A surface that mixes greasy side chains with polar groups and exposed backbone poses a chemical problem: a binder must match its shape while making up for the water it displaces. Here that surface belongs to a LysR substrate-binding domain-containing protein from Alphaproteobacteria, and the binder is a helical miniprotein of 86 residues.

Target sequence: MDAARGFQFTPILAARNIIACRIGHPLLRRKKLSTDDLLDFPWIAPLPGSPLLADLHALLLSIGLPEVSIRYSGGSLLSVFNYLEETDALTILPHSVVFAHRKDRQITVLPLQIPQPPRSLGILRAASESPLPAADKLARHIMRKFDLLRFLIERHQTSIVWGRNDNRD

Starting binder: SEEADVIKALAVIDMIIANVWQGLSPQEVLRALGRESPEELRRFTRRAVEEVFGPGPPERLVDLVVKALRILIQMQRRADAAAGRS

The two are predicted to dock like this:
């Protein structure tokens, strides 16, 4: 992405993927959760041809787990939620989706950090402005006036993916 | 509440991006959606909202997601024009 002189590109759709499971899942009781533990449970694969399925395959490859037990038979997101709630299955979903259902569904996020896809959408803005203060003010403005653009900036700037890599250097 | 609606709209948008077909990038999805008529975009949006939250969603949520998608589409058009893409 080429930045115009005097402008800054701010990502707004850096979706953070998580591993979802039912509340009360056995893995949630383990304080020493590792990627090898993912082999002990069946998986729901996302829809064929979707980026989320590609993300799952990339995740499994990156952690050396090319073979997991797939129990997925295709279906709506609501059928995926129903399956998660009734079993010890795991799946990959955007964090925002699980968060949005936190009060209506018995699903939650497995506390395991996983590799994130390098995806972003963004906004051109004046290069001298800090994204965090502007994004917070923007989120409040959107919530009052239903202008989602400002909210998207704030939510995507808080992605943990960048925080994990930035601490190394 | 307004906050709840915005959180739900974000989830729908993230799921649209996560479920793009045939490995399309988010940019390619927005370009495709930008070629749809307003009626087609709203129909696609209602189905996306129903996929995430079930049938009969509040029209205000559909409206909010449509508004957000239109903004994202316009931003993508500006980015394409700046890069010399058409």
């Amino acid at each position: 992405m080429d930045a115009a002189r005097g402008f800054q590109f701010t990502p707004i759709l850096a979706a953070r993927n998580i591993i979802a499971c039912r509340i009360g899942h056995p893995l949630l009781r383990r304080k020493k959760l590792s990627t090898d533990d993912l082999l002990d449970f069946p998986w729901i694969a996302p829809l064929p041809g979707s980026p989320l399925l590609a993300d799952l395959h990339a995740l499994l490859l990156s952690i050396g787990l090319p073979e997991v037990s797939i129990r997925y038979s295709g279906g709506s997101l609501l059928s995926v939620f129903n399956y998660l709630e009734e079993t010890d299955a795991l799946t990959i979903l955007p964090h925002s989706v699980v968060f949005a259902h936190r009060k209506d569904r018995q699903i939650t996020v497995l506390p395991l950090q996983i590799p994130q896809p390098p995806r972003s959408l963004g906004i051109l803005r004046a290069a001298s402005e800090s994204p965090l203060p502007a994004a917070d003010k923007l989120a409040r403005h959107i919530m009052r006036k239903f202008d989602l653009l400002r909210f998207l900036i704030e939510r995507h700037q808080t992605s943990i993916v960048w925080g994990r890599n930035d601490n190394r250097d | 509440s307004e906050e709840a609606d915005v959180i739900k709209a974000l989830a729908v948008i993230d799921m649209i991006i996560a479920n793009v077909w045939q490995g399309l990038s988010p940019q390619e999805v927005l370009r495709a959606l930008g070629r749809e008529s307003p009626e087609e975009l709203r129909r696609f949006t209602r189905r996306a909202v129903e996929e995430v939250f079930g049938p009969g969603p509040p029209e205000r949520l559909v409206d909010l997601v449509v508004k957000a998608l239109r903004i994202l589409i316009q931003m993508q058009r500006r980015a394409d024009a700046a890069a010399g893409r058409s």

All structures are computed, and each effect on binding is judged from a model's assessment of the interface rather than measured. Each step makes an edit to the parent, meaning the best binder so far, and is compared with it.

## Step 1: Position 14

Problem: What follows from p.Asp14Leu, which makes an acidic residue in the binder's first helix hydrophobic?

Solution: Predicted affinity falls sharply. Binder Asp14 rests against target Pro94 and hydrogen-bonds to target Ser96, whereas the leucine variant cannot be placed reliably on the target. Leucine's side chain cannot form that bond, which probably helps anchor the helix. Aspartate stays.

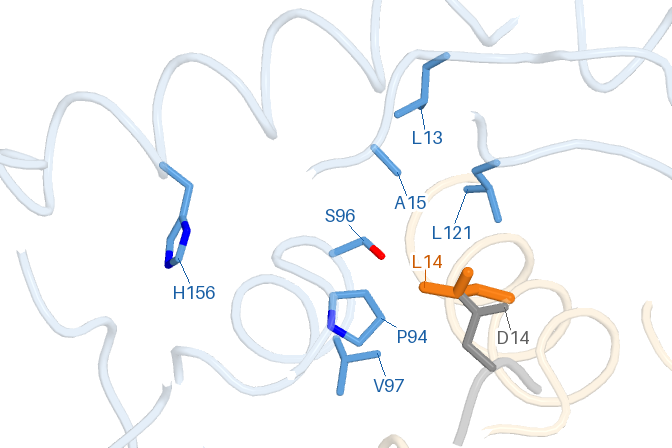
The p.Asp14Leu site, with the old side chain gray, the new one orange, and target residues including Pro94, Ser96 and Val97 blue. Here and below, any dashes link polar atoms that lie close in one sampled model; the description keeps to bonds found in a majority of the models.

## Step 2: Position 27

Problem: How does the binder respond to p.Gln27Val in its second helix?

Solution: Predicted affinity is about the same. Binder Gln27 hydrogen-bonds to the backbone of target Ser120; valine only grazes target Gly122, and the binder shifts position. The bond may be dispensable, or the shift may compensate for it. The parent is kept.

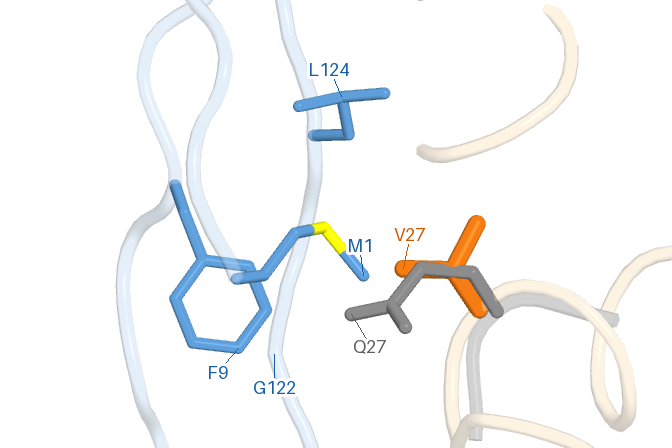
The p.Gln27Val site near target Phe9, Gly122 and Leu124, with the old binder overlaid on the new pose.

## Step 3: Position 4

Problem: Near the start of the first helix, p.Ala4Glu introduces a negative charge. What is the effect?

Solution: Predicted affinity rises. Binder Ala4 has no lasting contact with the target, but glutamate forms salt bridges with target Arg102 and Lys103, so charge pairing is the likely cause. Elsewhere, binder Ile71 meets target Ala139, and binder Ala18 stops packing against target Leu52. This variant becomes the parent.

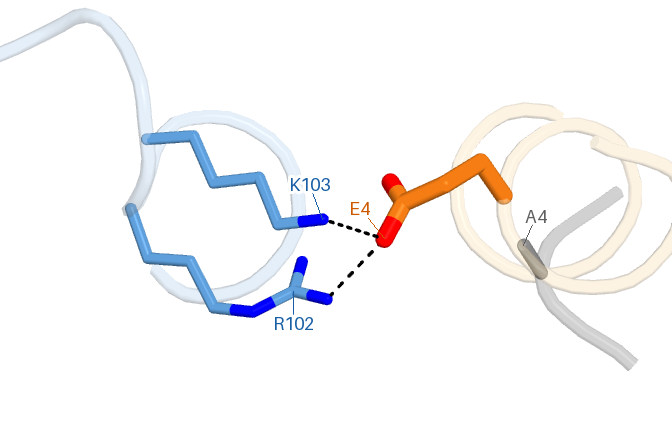
The p.Ala4Glu site with target Arg102 and Lys103.

## Step 4: Position 11

Problem: What happens when p.Ala11Met lengthens a side chain midway along the first helix?

Solution: There is a steep fall in predicted affinity. Binder Ala11 fits against target Ser96 and Val97, and with methionine no dependable bound arrangement emerges. A space suited to a methyl group seems too tight for the longer chain. Alanine is retained.

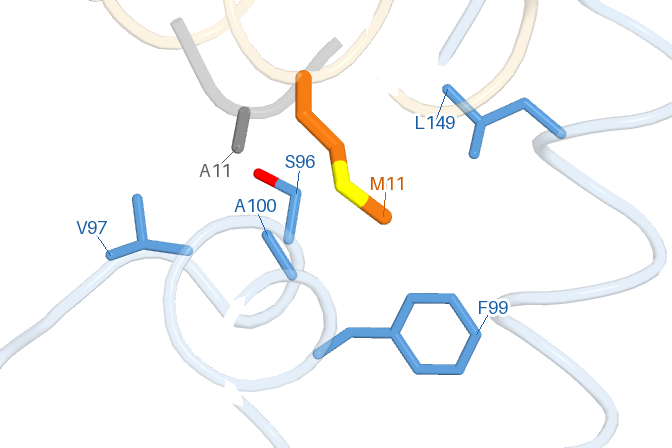
A view of p.Ala11Met with target Ser96, Val97 and Ala100.

## Step 5: Position 72

Problem: In the fourth helix, p.Leu72Val shortens a hydrophobic side chain. How does the design fare?

Solution: Predicted affinity holds roughly steady. Binder Leu72 only brushes target Ile12 and Leu121, and valine has no persistent partner. The binder moves, separating its Ile17 from target Leu121 and its Ala79 from target Leu124. These contacts appear to matter little in this parent, which is kept.

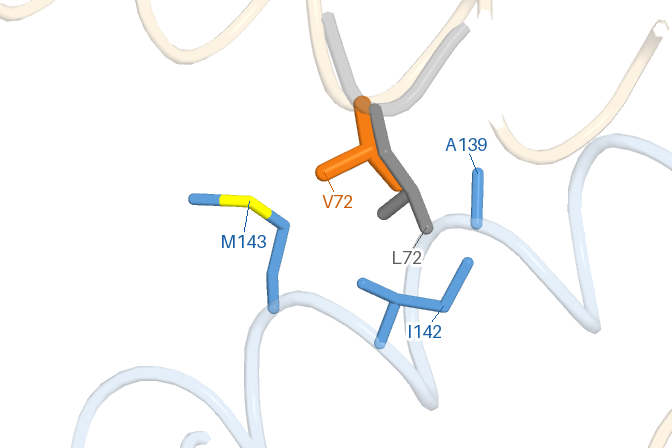
The p.Leu72Val site near target Ala139, Ile142 and Met143, with the old binder overlaid on the new pose.

## Step 6: Position 4

Problem: What does p.Glu4His do by placing an imidazole ring early in the first helix?

Solution: Predicted affinity falls a long way. The salt bridges from binder Glu4 to target Arg102 and Lys103 give way to a hydrogen bond with Lys103. Histidine is mostly neutral, so it is presumably a poor substitute beside these positive charges. Binder Met75 also gains contact with target Ile142, while binder Ile71 leaves target Ala139. Glutamate stays.

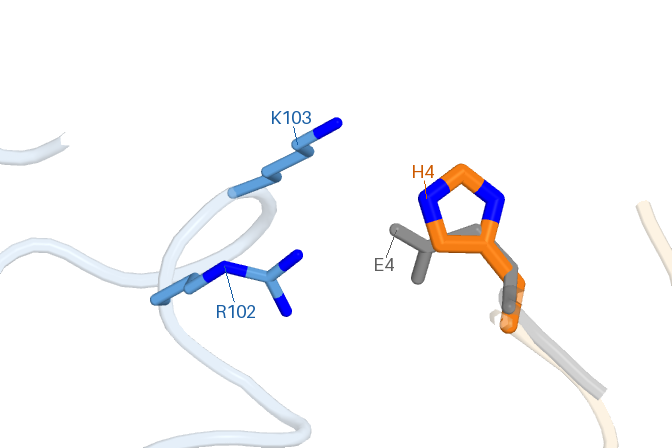
A view of p.Glu4His with target Arg102 and Lys103.

## Step 7: Position 10

Problem: With p.Leu10Trp, the first helix carries a large aromatic ring. What results?

Solution: Little changes in predicted affinity. Binder Leu10 lies against target Ser96 and Phe146; tryptophan keeps Ser96 and trades Phe146 for target Leu13, Leu149 and Ile153. Binder Met75 again picks up target Ile142 as binder Ile71 loses target Ala139. One hydrophobic fit seems as good as the other, and leucine remains.

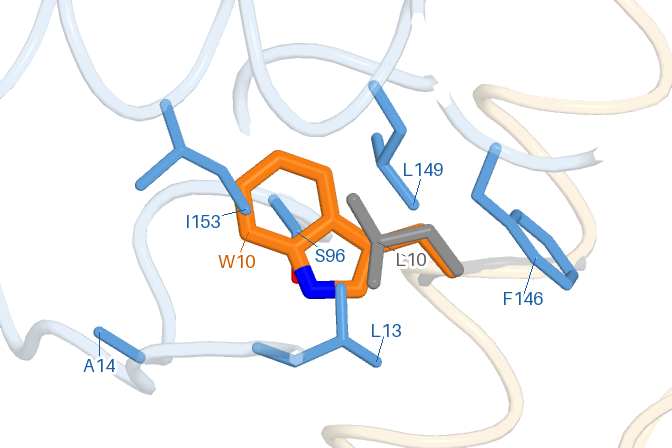
The p.Leu10Trp site among target Leu13, Ser96, Phe146, Leu149 and Ile153.

## Step 8: Position 19

Problem: How does p.Asn19Leu, which replaces an amide at the end of the first helix, compare with the parent?

Solution: The two are about level in predicted affinity. Binder Asn19 skims target Leu47, Ser50 and Pro51, whereas leucine settles against target Leu52. The new hydrophobic contact may merely offset what is given up. The edit is not carried forward.

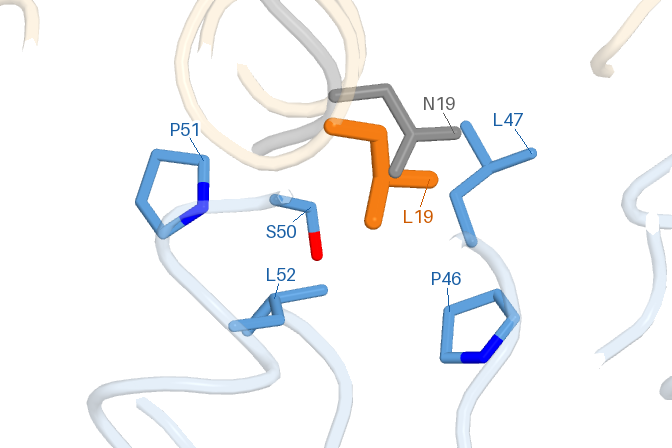
A view of p.Asn19Leu with target Leu47, Ser50, Pro51 and Leu52.

## Step 9: Position 21

Problem: What is the outcome of p.Trp21Pro in the loop after the first helix?

Solution: The edit brings a rise in predicted affinity. Binder Trp21 has no stable target contact, and proline only just reaches target Gly49. Binder Pro26 and Ala79 also lose their packing with target Leu121 and Leu124, respectively. The contacts do not explain the gain, though proline may hold the loop in a useful shape. Pro21 joins Glu4 in the parent.

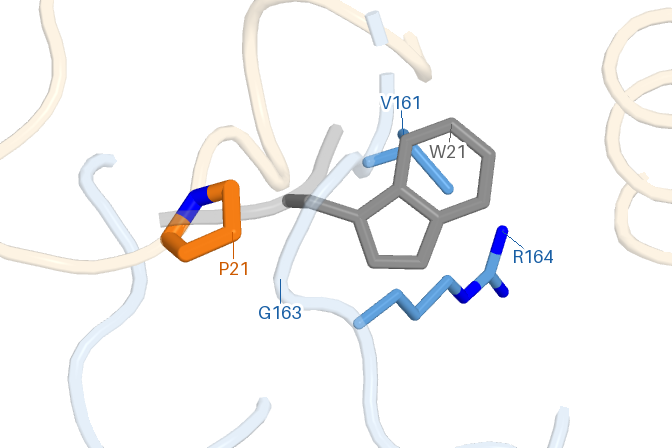
The p.Trp21Pro site with target Val161, Gly163 and Arg164.

## Step 10: Position 44

Problem: In the third helix, p.Phe44Met exchanges a ring for a flexible chain. What follows?

Solution: Predicted affinity hardly moves. Neither side chain makes steady contact with the target, which plausibly accounts for the result. Binder Gln22 loses touch with target Gly49 at no evident cost. The parent stands.

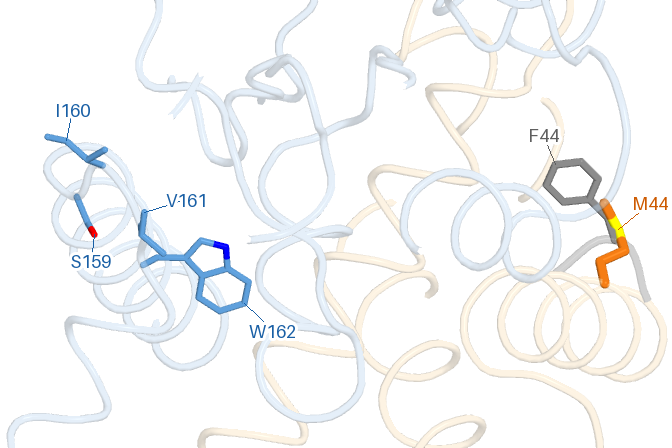
A view of p.Phe44Met with target Ile160, Val161 and Trp162.

## Step 11: Position 20

Problem: What happens when p.Val20Asn puts a polar side chain in the loop after the first helix?

Solution: Predicted affinity rises greatly. Valine and asparagine both lie against target Pro51, so the differences are nearby. Binder Asn19 and Pro21 now pack against target Leu47, binder Met15 moves from target Pro94 to Leu93, and binder Gln22 leaves target Gly49. Asparagine adopts turn geometries that branched valine disfavors, and may let the loop seat more closely. This is the new parent.

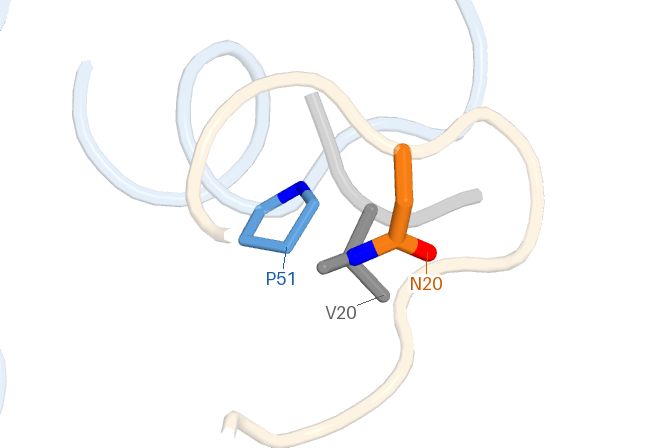
The p.Val20Asn site beside target Pro51, with the old binder overlaid on the new pose.

## Step 12: Position 53

Problem: At the end of the third helix, how does p.Phe53Leu affect the design?

Solution: It leaves predicted affinity essentially unchanged. Binder Phe53 covers target Ala100 and His101, while the smaller leucine makes only glancing contact with His101. Binder Met15 regains target Pro94. The aromatic ring appears nonessential, but with no advantage to the edit, phenylalanine stays.

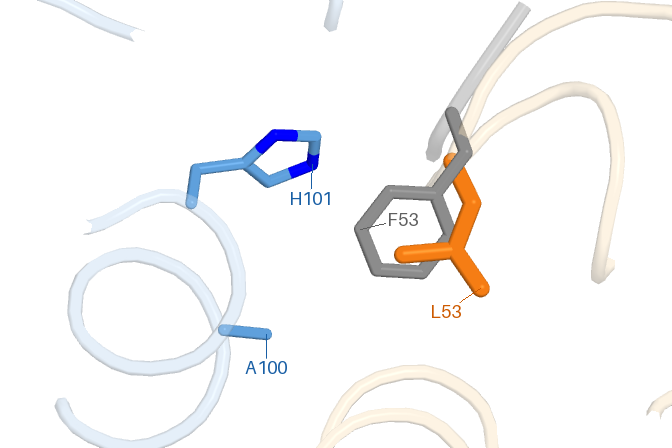
The p.Phe53Leu site with target Ala100 and His101.

## Step 13: Position 7

Problem: What comes of p.Ile7Met, which gives the first helix an unbranched side chain?

Solution: Predicted affinity stays close to the parent's. Both residues pack against target Phe99 and Leu149, with methionine reaching target Arg102 instead of Ala100. Binder Glu51 adds a hydrogen bond to the backbone of target Leu77. The shared hydrophobic contacts probably matter most, and isoleucine is kept.

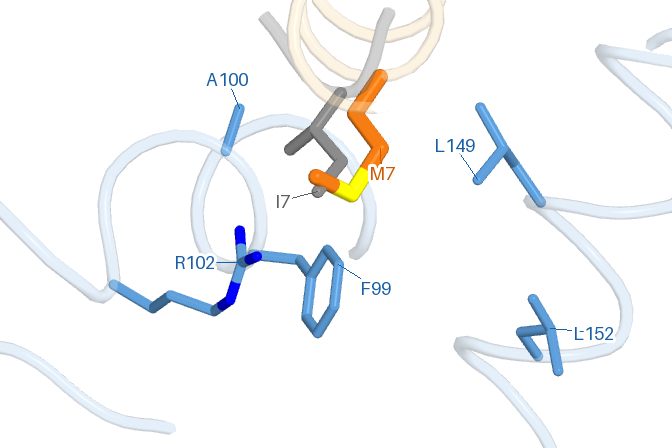
A view of p.Ile7Met with target Phe99, Ala100, Arg102 and Leu149.

## Step 14: Position 13

Problem: The edit p.Ile13Thr brings a hydroxyl group into the first helix. With what effect?

Solution: No clear change in predicted affinity appears. Binder Ile13 lightly touches target Leu13 and Phe146, and threonine still brushes Leu13; binder Met15 also meets target Pro94. The position seems peripheral enough to accept either chemistry. The parent carries on.

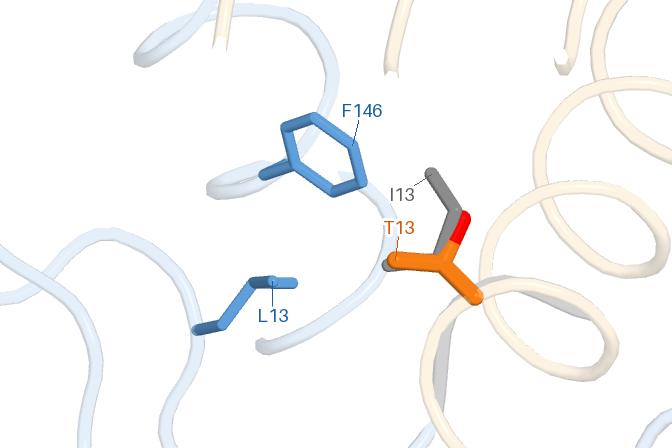
The p.Ile13Thr site with target Leu13 and Phe146.

## Step 15: Position 68

Problem: How does a positive charge in the fourth helix, from p.Ala68Lys, play out?

Solution: Predicted affinity is much as before. A faint contact from binder Ala68 to target Ile142 becomes a faint one with target Lys145. Binder Val6 loses that target lysine, and binder Met15 gains target Pro94. The like charges may stay solvated enough to avoid a penalty. Alanine remains.

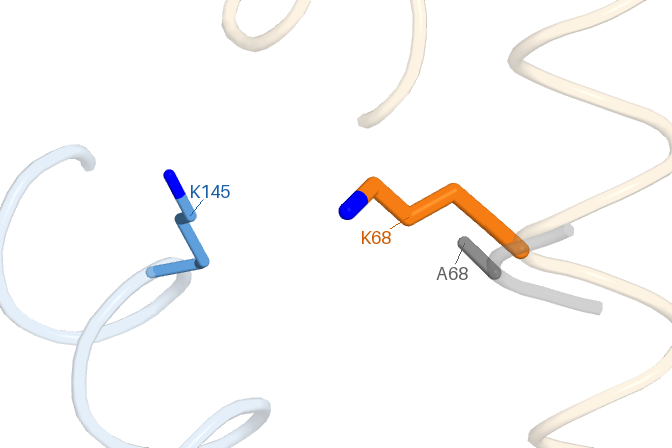
A view of p.Ala68Lys with target Lys145.

## Step 16: Position 11

Problem: What does p.Ala11Met do in the first helix now that the parent carries Asn20 and Pro21?

Solution: Predicted affinity falls heavily. Methionine keeps alanine's contacts with target Ser96 and Val97 and extends to target Ala100 and His101. However, binder Leu10 leaves target Ser96, binder Met15 trades target Leu93 for Pro94, and the backbone of binder Val52 loses its hydrogen bond to target His101. As in step 4, the bulk probably disrupts the surrounding fit, and the edit is dropped.

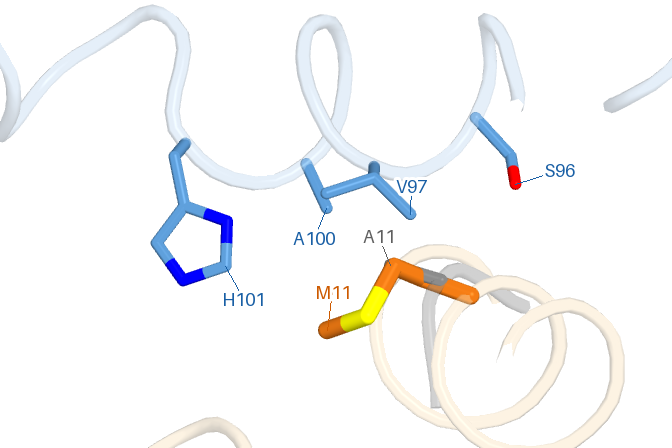
The p.Ala11Met site with target Ser96, Val97, Ala100 and His101.

## Step 17: Position 7

Problem: How does the design fare when p.Ile7Phe makes this first-helix position aromatic?

Solution: Predicted affinity is about even with the parent's. Like methionine, phenylalanine preserves isoleucine's contacts with target Phe99 and Leu149 and exchanges target Ala100 for Arg102. This patch apparently accepts hydrophobic side chains of several shapes. Isoleucine stays.

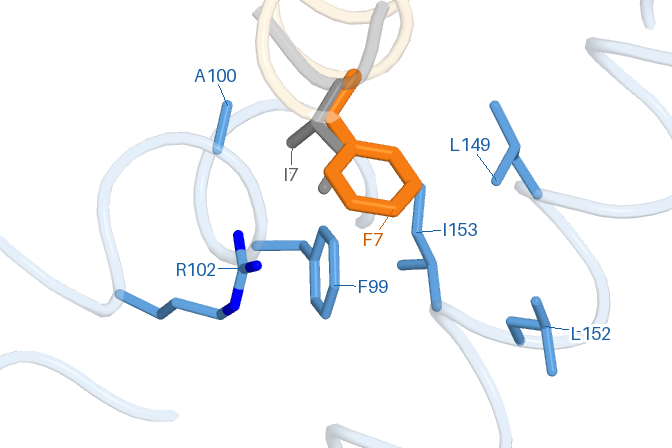
A view of p.Ile7Phe with target Phe99, Ala100, Arg102 and Leu149.

## Step 18: Position 26

Problem: What is the effect of p.Pro26Ile at the start of the second helix?

Solution: Predicted affinity shows no real change. Binder Pro26 rests on target Arg119 and Leu121, and isoleucine keeps both while adding target Ser120. Binder Ala79 meanwhile parts from target Leu124, so small gains and losses may cancel. Proline is retained.

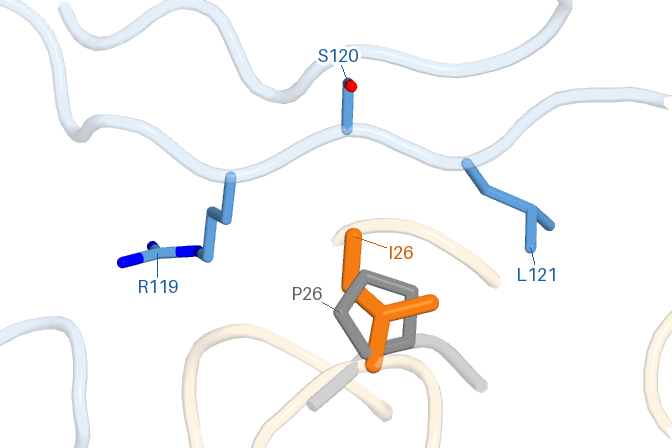
The p.Pro26Ile site with target Arg119, Ser120 and Leu121.

## What the target wants

The best design overall carries p.Ala4Glu/p.Val20Asn/p.Trp21Pro. Its interface is modelled with confidence, and its predicted affinity is far above the starting binder's.

Final binder: SEEEDVIKALAVIDMIIANNPQGLSPQEVLRALGRESPEELRRFTRRAVEEVFGPGPPERLVDLVVKALRILIQMQRRADAAAGRS

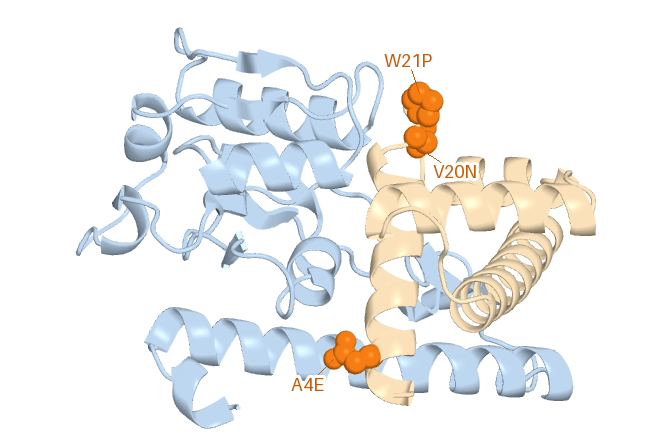
The whole final complex, with the target pale blue, the binder pale orange, and side chains that differ from the start as orange spheres.

The predictions favor a binder anchored by its first helix. That helix does best with glutamate at position 4 facing target Arg102 and Lys103, a small alanine at 11 against target Ser96 and Val97, and aspartate at 14 to hydrogen-bond with target Ser96. Binder positions 7 and 10 cover the nonpolar surface around target Phe99, Phe146 and Leu149, and accept varied hydrophobic side chains.

In the following binder loop, the predictions favor Asn20 and Pro21 beside target Pro51 and Leu47, perhaps for the backbone shape they allow. The positions tried in the other helices tolerate change without benefiting from it. The edits to avoid are those that remove the negative charge at binder position 4, add bulk at 11, or put a hydrophobic side chain in place of the hydrogen-bonding one at 14.